Fitting a nanobody to a charged and greasy surface on flavodoxin

A surface that mixes charged and greasy side chains poses an awkward problem. Covering hydrocarbon is favorable, but stripping water from a neighboring charge is costly unless the binder supplies a polar partner. This site on a flavodoxin from Coriobacteriales is such a mixture, with a lysine-rich helix beside strands and loops that carry acidic, basic and hydrophobic residues.

The target sequence is: MAKALVAYFSASGTTKRVAKRLAKAAGADLFRIEPEVPYTSADLNWRDRQSRTTKEKNDHSIRLALKGAVLDVSGYDVVYVGFPIWWYTSPNIVNTFLESADFSGKTIVPFATSGGNNAAASSCDLTPSAPGAQGEPGVFLNGATDARLVKLVQQYA

The starting binder, a nanobody of 123 residues, is: QVQLVESGGGLVQAGGSLRLSCAASGRTLSDYPVAWFRQAPGKEREFVAAVFRLGGTAYADSVKGRFTISRDNAKNTVFLQMNSLKPEDTAVYYCAADELVFSIRDPEDYDYWGQGTQVTVSS

Folding the sequences together gives this model.
Amino acid sequence: MAKALVAYFSASGTTKRVAKRLAKAAGADLFRIEPEVPYTSADLNWRDRQSRTTKEKNDHSIRLALKGAVLDVSGYDVVYVGFPIWWYTSPNIVNTFLESADFSGKTIVPFATSGGNNAAASSCDLTPSAPGAQGEPGVFLNGATDARLVKLVQQYA
Amino acid sequence: QVQLVESGGGLVQAGGSLRLSCAASGRTLSDYPVAWFRQAPGKEREFVAAVFRLGGTAYADSVKGRFTISRDNAKNTVFLQMNSLKPEDTAVYYCAADELVFSIRDPEDYDYWGQGTQVTVSS
């Protein structure tokens, strides 16, 4: 039986709620990806071209410090990586997380919520930050039923 | 109901080692994420290390490479091996557990706590 981790970043709580349900369906451990400097409401204003998130989206080389924890992922076979989509892409903090540990030999399954769609989710390629991992197409899980979450989990069981 | 009891604290010189134990009764710890926190006088309780249900671990930056958390399910016990101790590691150490933990670093996510064990590191 594959050992699973659900790692997620959530700014507004939508990803957190899906991650909890996915972790329950997978019998997975749950880990919150947290930036050392939290996002404020002003930071999250996507209409402001000078906001923190707009700047981060426009410069994919930016890496945000993680809040003080070093995660050992060696025991997991499958890692679901959850995040809100910001302007059709994943937040840079997700790349920081994947670069903070050795994911070689693991299956990485991105899942996305919030302002995206299935096309945006499936185009998020996190494998450059997880060398040696098997990257899967991301899935959009807004409004996903428990049955859909179970089906997703069975695909990677 | 999980009841947690820490032991293994004490006085040690800088550079020394201690091994803390968190023993549980009432329920098996194998079903829970378990964390160690510490609180120095006049400071807030801060995260030290955690072990997840499936065996994943996480450490605060200040202790990584020096501390090792482990779980022995047969003994229903979680350990914190503390090496290369520094005076700034002086604190009361608490173990904590909860069935559902969203942020392992936040003390408010844990309902079950031990009484604490004092660790004092002299220069």
């Amino acid at each position: 039986m594959a050992k699973a981790l659900v790692a997620y970043f959530s700014a507004s709580g939508t990803t957190k709620r899906v991650a909890k349900r996915l972790a329950k369906a997978a019998g997975a451990d749950l880990f919150r990806i947290e930036p050392e400097v939290p996002y404020t409401s002003a930071d999250l204003n996507w209409r402001d071209r000078q906001s923190r998130t707009t700047k981060e989206k426009n410069d994919h080389s930016i890496r945000l410090a993680l809040k003080g924890a070093v995660l050992d992922v060696s025991g997991y076979d499958v890692v679901y990586v959850g995040f809100p989509i910001w302007w059709y892409t994943s937040p840079n903090i997700v790349n920081t997380f994947l670069e903070s540990a050795d994911f070689s030999g693991k299956t990485i399954v991105p899942f996305a919520t919030s302002g995206g769609n299935n096309a945006a989710a499936s185009s998020c390629d996190l494998t450059p930050s997880a060398p040696g991992a098997q990257g899967e197409p991301g899935v959009f899980l807004n409004g996903a039923t428990d049955a859909r979450l179970v089906k997703l989990v069975q695909q990677y069981a | 109901q999980v009841q947690l009891v820490e032991s293994g604290g004490g006085l040690v010189q800088a550079g020394g080692s201690l091994r803390l134990s968190c023993a549980a009764s009432g329920r098996t710890l194998s079903d829970y994420p378990v964390a160690w926190f510490r609180q120095a006088p006049g400071k807030e309780r801060e995260f030290v290390a955690a072990v997840f249900r499936l065996g994943g671990t996480a450490y605060a930056d200040s202790v990584k490479g020096r501390f090792t958390i482990s779980r022995d399910n047969a003994k229903n016990t979680v350990f914190l091996q503390m090496n290369s101790l520094k005076p700034e590691d002086t604190a009361v150490y608490y173990c904590a557990a909860d069935e559902l933990v969203f942020s392992i670093r936040d003390p408010e996510d844990y309902d079950y706590w031990g009484q604490g064990t004092q660790v004092t590191v002299s220069s």

Residues are numbered sequentially along each chain, not by an antibody scheme. All structures here are generated by a model, and all effects on binding are predicted from them, not measured. Each mutant is made from the running best, initially the starting binder.

Consider G56->E, in the binder's CDR2 loop: predicted affinity falls far below that of the start. The glycine only grazes target D29, D72 and Y76, and the mutant has no reliable bound structure. A plausible reason is that glutamate brings bulk and negative charge close to two aspartates.

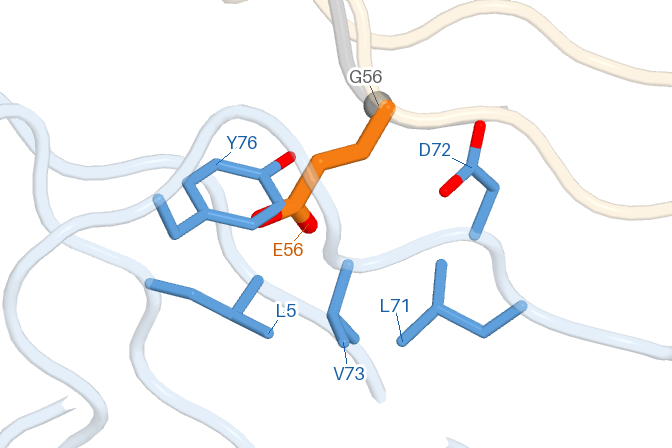
G56->E overlaid on the earlier design's pose near target L71, D72 and Y76, with the old side chain gray, the new one orange and target residues blue. Dashes in these pictures mark polar contacts in a single prediction; some don't hold up in repeat predictions, and the text doesn't count them.

F52->L + L54->D is likely to be very detrimental to binding. Binder F52 rests against target D29 and L71, and binder L54 against target A28, D29 and Y76. The mutant cannot be placed with confidence. Putting an aspartate beside target D29 looks unfavorable, though this pair cannot separate the two changes.

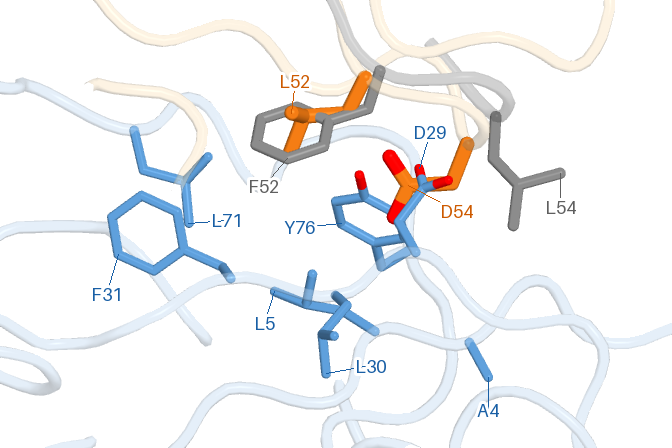
F52->L + L54->D overlaid on the earlier pose, with target D29, F31, L71 and Y76.

When L54->H + Y59->V is introduced, predicted binding weakens. The histidine keeps contact with target D29 and Y76 and hydrogen bonds to the backbone of target G27, while the valine preserves the backbone bond to target V70. Binder R53 gains a salt bridge to target D29, but binder A58, L100 and R105 lose their packing on target L71, K20 and A69, respectively. The new polar contacts may not repay that loss.

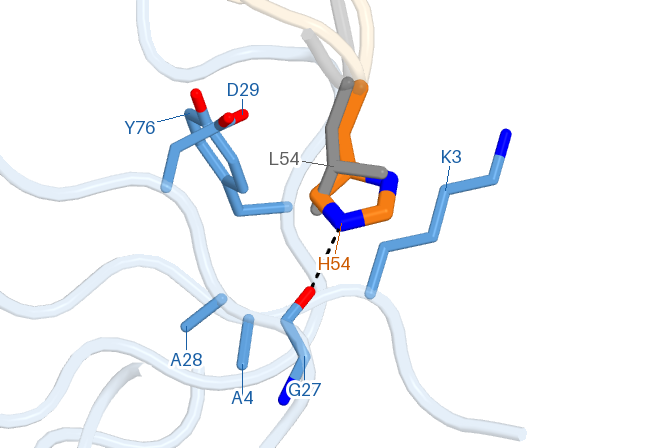
L54->H with target K3, G27, D29 and Y76.

For G56->S + F102->Y, the prediction is that binding improves greatly. The serine lies against target Y76 and hydrogen bonds to it and to the backbone of target D72, suggesting that a small hydroxyl-bearing side chain fits where glutamate does not. In CDR3, the tyrosine stays against target K16 and K20 and bonds through its backbone to target Y8, while contact with target L30 passes to binder L100. Neither change can be credited alone, and both carry forward.

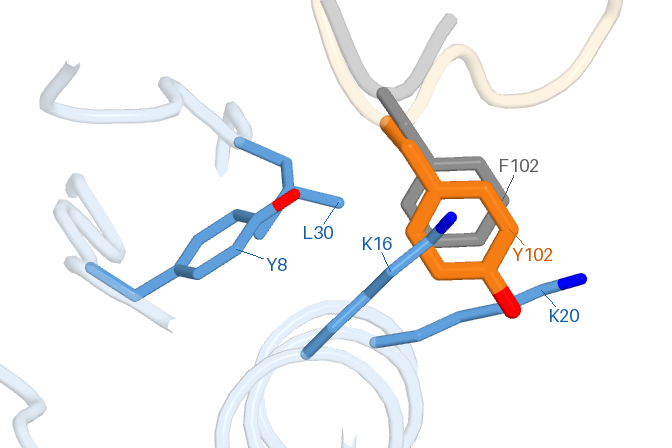
F102->Y with target Y8, K16, K20 and L30.

Carrying R105->S, the binder is expected to bind much like the running best. The arginine forms a salt bridge with target E34 and bonds to the backbones of target R32 and K67, whereas serine hardly reaches the surface. New contacts may compensate: binder F47 meets target A69, and binder Y102 makes a backbone bond with target R32. The arginine stays.

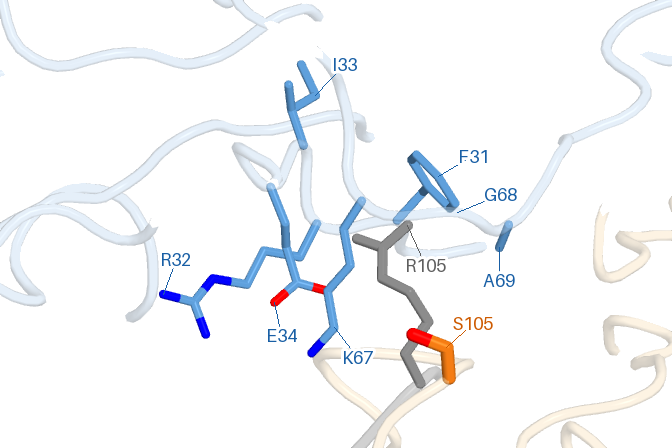
R105->S with target R32, E34, K67 and A69.

Consider L54->M + A58->P: predicted affinity drops sharply. Binder L54 sits against target A28 and D29, and binder A58 against target L71. No trustworthy complex emerges for the mutant. Proline may distort the backbone there, or the longer methionine may fit poorly.

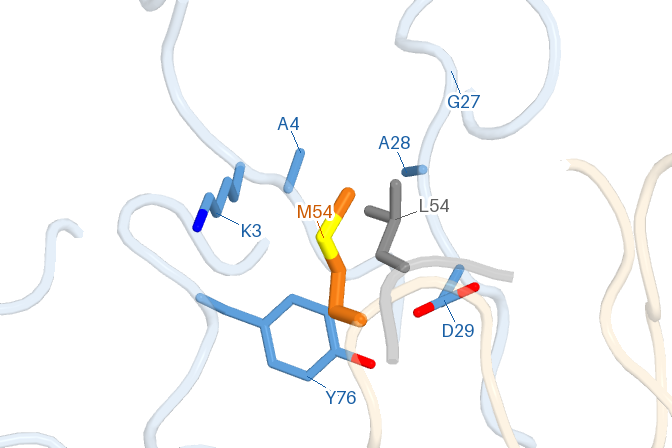
L54->M with target K3, A28, D29 and Y76.

F52->N + L100->H is likely to do serious harm to binding. Binder F52 covers target D29 and L71, and binder L100 lies against target K20, K24 and L30. The mutant's placement is uncertain, but both replacements are more polar, which probably suits neither the target's leucines nor the hydrocarbon stems of its lysines.

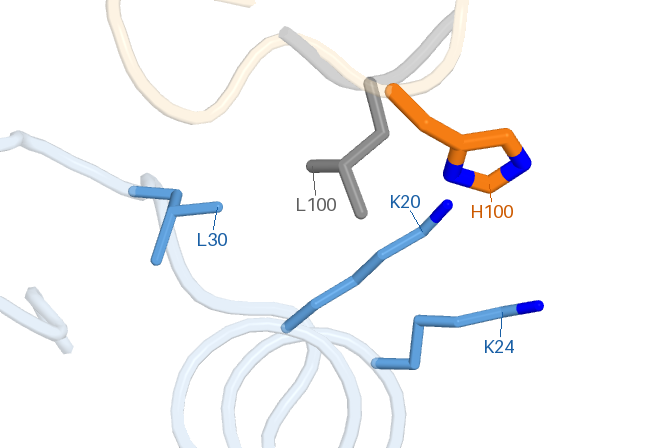
L100->H overlaid on the earlier pose, with target K20, K24 and L30.

When R53->L + L54->W enters the running best, modelled binding is greatly weakened. Binder R53 donates a hydrogen bond to the backbone of target G27, which a leucine side chain cannot do. Tryptophan may also be too large for the space beside target A28 and D29. Without a dependable structure, both explanations are tentative.

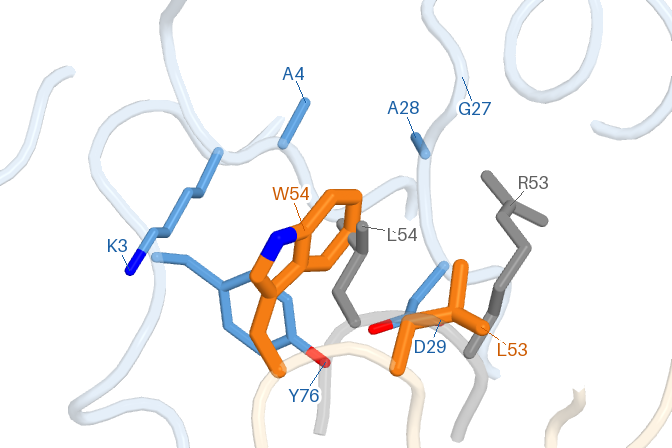
R53->L + L54->W with target G27, A28, D29 and Y76.

With S103->T, predicted binding worsens greatly. The serine nestles against target R32 and hydrogen bonds to target E34, while threonine only brushes target Y8 and R32. Binder D109 gains a salt bridge to target K16, but binder L54 and L100 lose packing. One extra methyl group seems enough to shift how the binder sits.

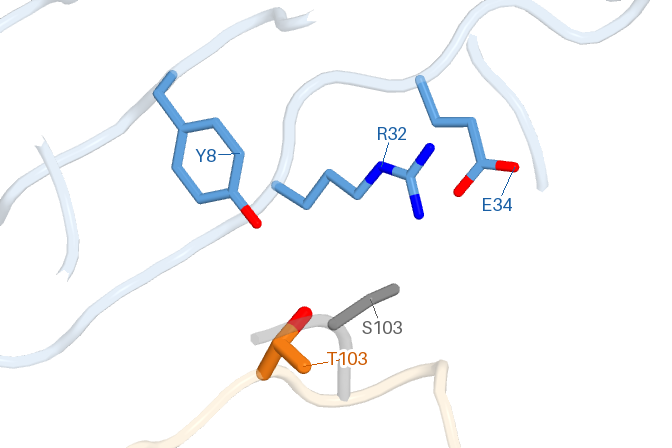
S103->T with target Y8, R32 and E34.

Carrying S56->Y, the binder is predicted to bind far worse than the running best, and it finds no convincing position. Tyrosine has a hydroxyl too, but probably holds it too far out to reproduce serine's bonds to target D72 and Y76. Together with the glutamate result, this suggests that room is limited here.

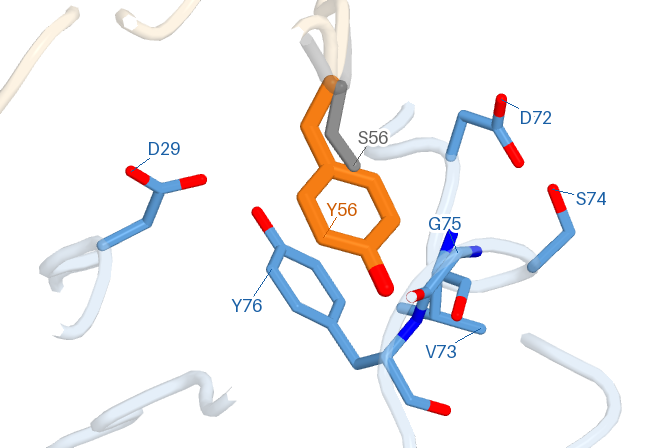
S56->Y overlaid on the earlier pose, with target D29, D72 and Y76.

Consider the binder changes L29->A + F52->L: predicted affinity rises. Binder position 29, in CDR1, has no lasting target contact before or after, and L52 touches target D29 and L71 as phenylalanine did. Binder F47 gains contact with target A69, while binder Y59 and K64 lose their contacts with target V70. These contacts do not readily explain the gain. Both changes carry forward, and leucine's acceptance here points to L54->D as the likelier problem in the earlier pair.

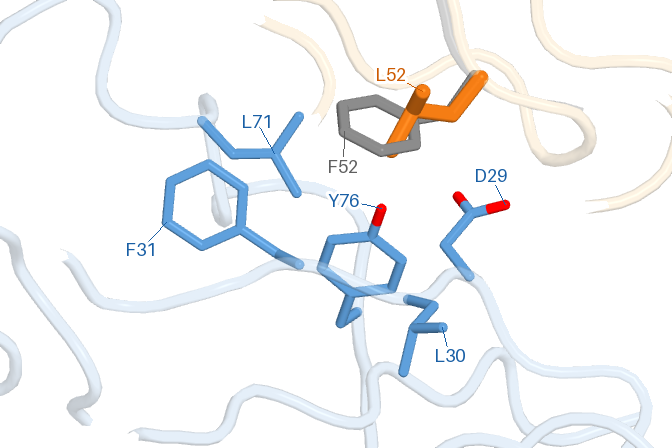
F52->L with target D29, F31, L71 and Y76.

A58->Y + S103->K is likely to be strongly detrimental to binding. The original small residues fit against target L71 and R32, respectively, and the mutant yields no reliable complex. Crowding is plausible at both positions, and lysine would also bring positive charge toward the target's arginine.

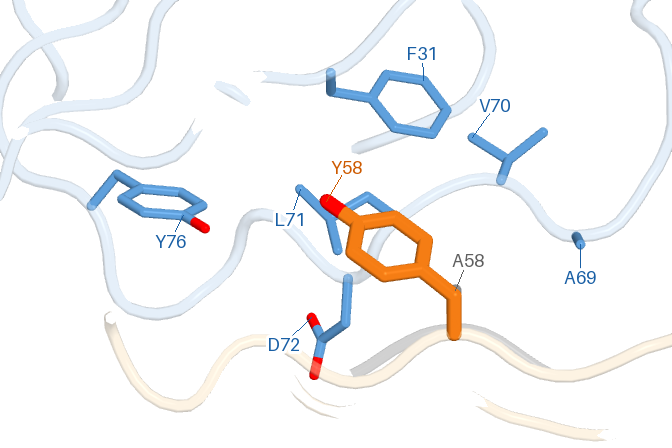
A58->Y overlaid on the earlier pose, with target F31, A69, V70 and L71.

When V101->I + D106->Y is introduced, computed binding is much weaker. Isoleucine, like valine, only skims target L30. The tyrosine packs against and hydrogen bonds to target E34, where the aspartate had no steady contact. However, binder L100 loses its packing on target K20, and binder R105 loses contacts with target G68 and A69 while gaining a bond to target K67. The local gain may come at the neighbors' expense.

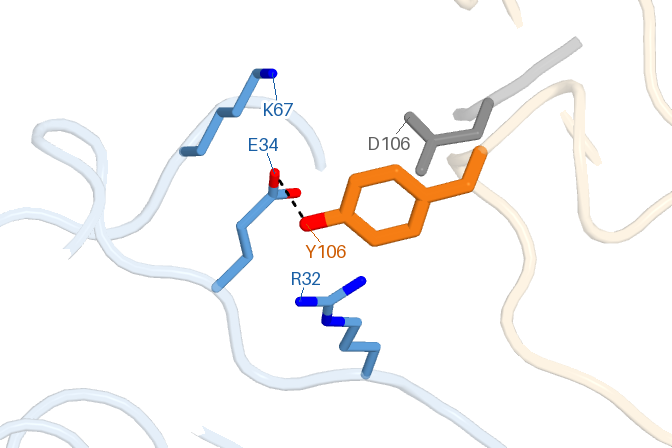
D106->Y with target R32, E34 and K67.

For I104->V, the prediction is that binding worsens greatly. Both side chains touch target F31, and the mutant even regains hydrogen bonds elsewhere, so the contacts do not account for the result. Valine, one carbon smaller, may cover the aromatic ring less completely.

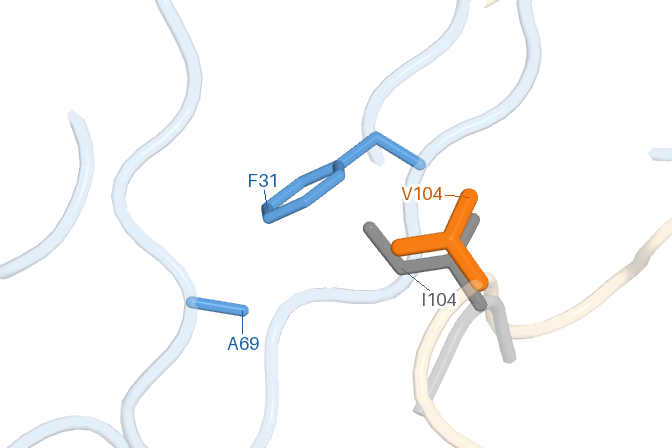
I104->V with target F31 and A69.

Carrying V101->P, the binder is expected to bind better than the running best. Proline makes as little contact with target L30 as valine does, but neighboring binder L100 gains a backbone hydrogen bond to target K20 and packing against target A23 and K24. Proline's ring restricts the backbone and may hold CDR3 in a shape that suits the helix. This change carries forward.

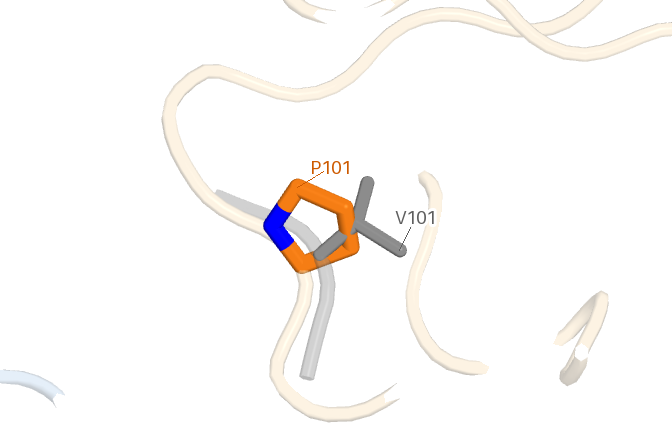
V101->P, with no target residue close enough to be drawn.

Consider L52->K + R53->D: predicted affinity is much lower. Binder L52 lies against target D29 and L71, and the backbone of binder R53 bonds to that same aspartate. The mutant's binding geometry is unresolved. Lysine may bury a charge against target L71, while the new aspartate may repel target D29.

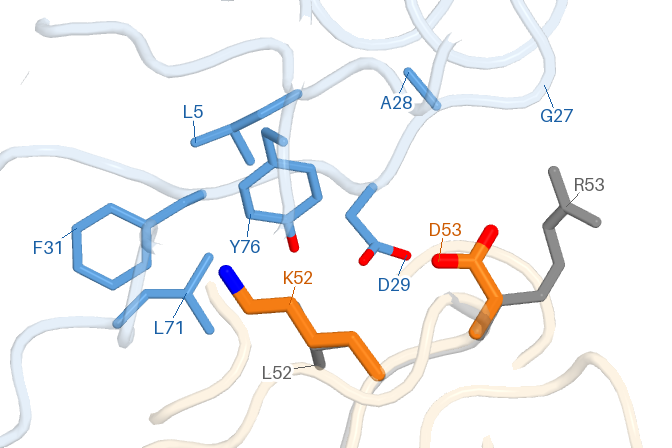
L52->K + R53->D overlaid on the earlier pose, with target G27, D29, F31 and L71.

L100->I is likely to be neutral for binding. Isoleucine keeps the backbone bond to target K20 and the packing on target K20, K24 and L30, losing only target A23. This patch appears to accept either hydrophobic shape, and the leucine stays.

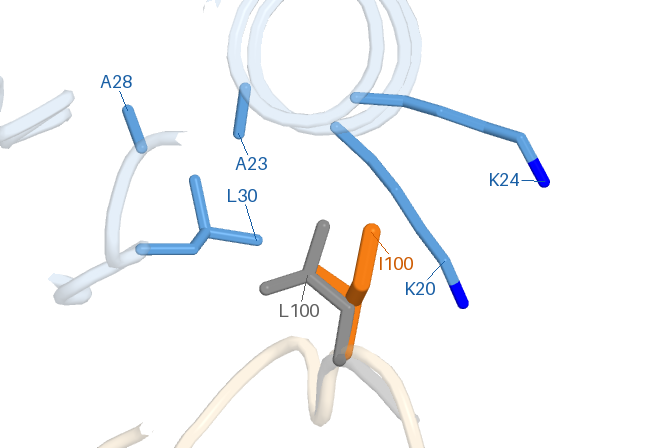
L100->I with target K20, A23, K24 and L30.

The best design overall carries L29->A + F52->L + G56->S + V101->P + F102->Y. It is predicted to bind far better than the start, with a confidently modelled interface.

Its sequence is: QVQLVESGGGLVQAGGSLRLSCAASGRTASDYPVAWFRQAPGKEREFVAAVLRLGSTAYADSVKGRFTISRDNAKNTVFLQMNSLKPEDTAVYYCAADELPYSIRDPEDYDYWGQGTQVTVSS

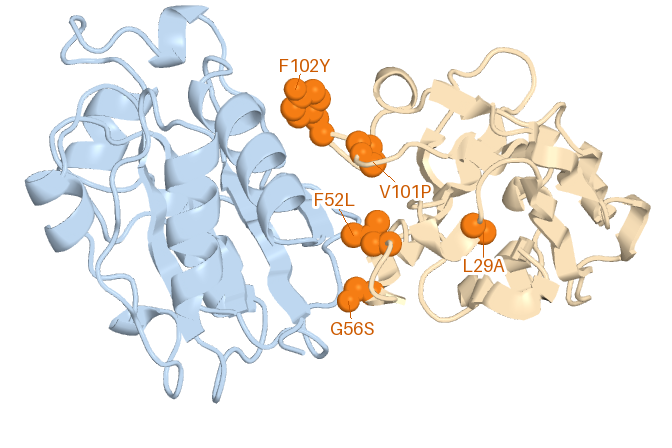
The whole final complex, with the target pale blue, the binder pale orange and side chains that differ from the start as orange spheres.

The predictions favor a binder that grips this target with both CDR2 and CDR3. In CDR2, that means moderately sized hydrophobic residues at 52 and 54, against target D29, L71 and Y76, and a serine at 56 to hydrogen bond with target D72 and Y76. Binder A58 adds close packing, and the backbones of binder R53, L54 and T57 bond to target D29 and D72.

In CDR3, the predictions favor leucine or isoleucine at 100 against the target helix, proline at 101, an aromatic ring at 102 along target K16 and K20, serine at 103 beside target R32 and E34, and isoleucine at 104 on target F31. Binder R105 pairs with target E34, though serine does about as well. The things to avoid appear to be acidic groups near target D29, polar replacements at binder 52 and 100, and extra bulk at binder 54, 56, 58 and 103, although several of these warnings rest on paired changes. At binder 103 and 104, even a one-carbon difference carries a large predicted cost.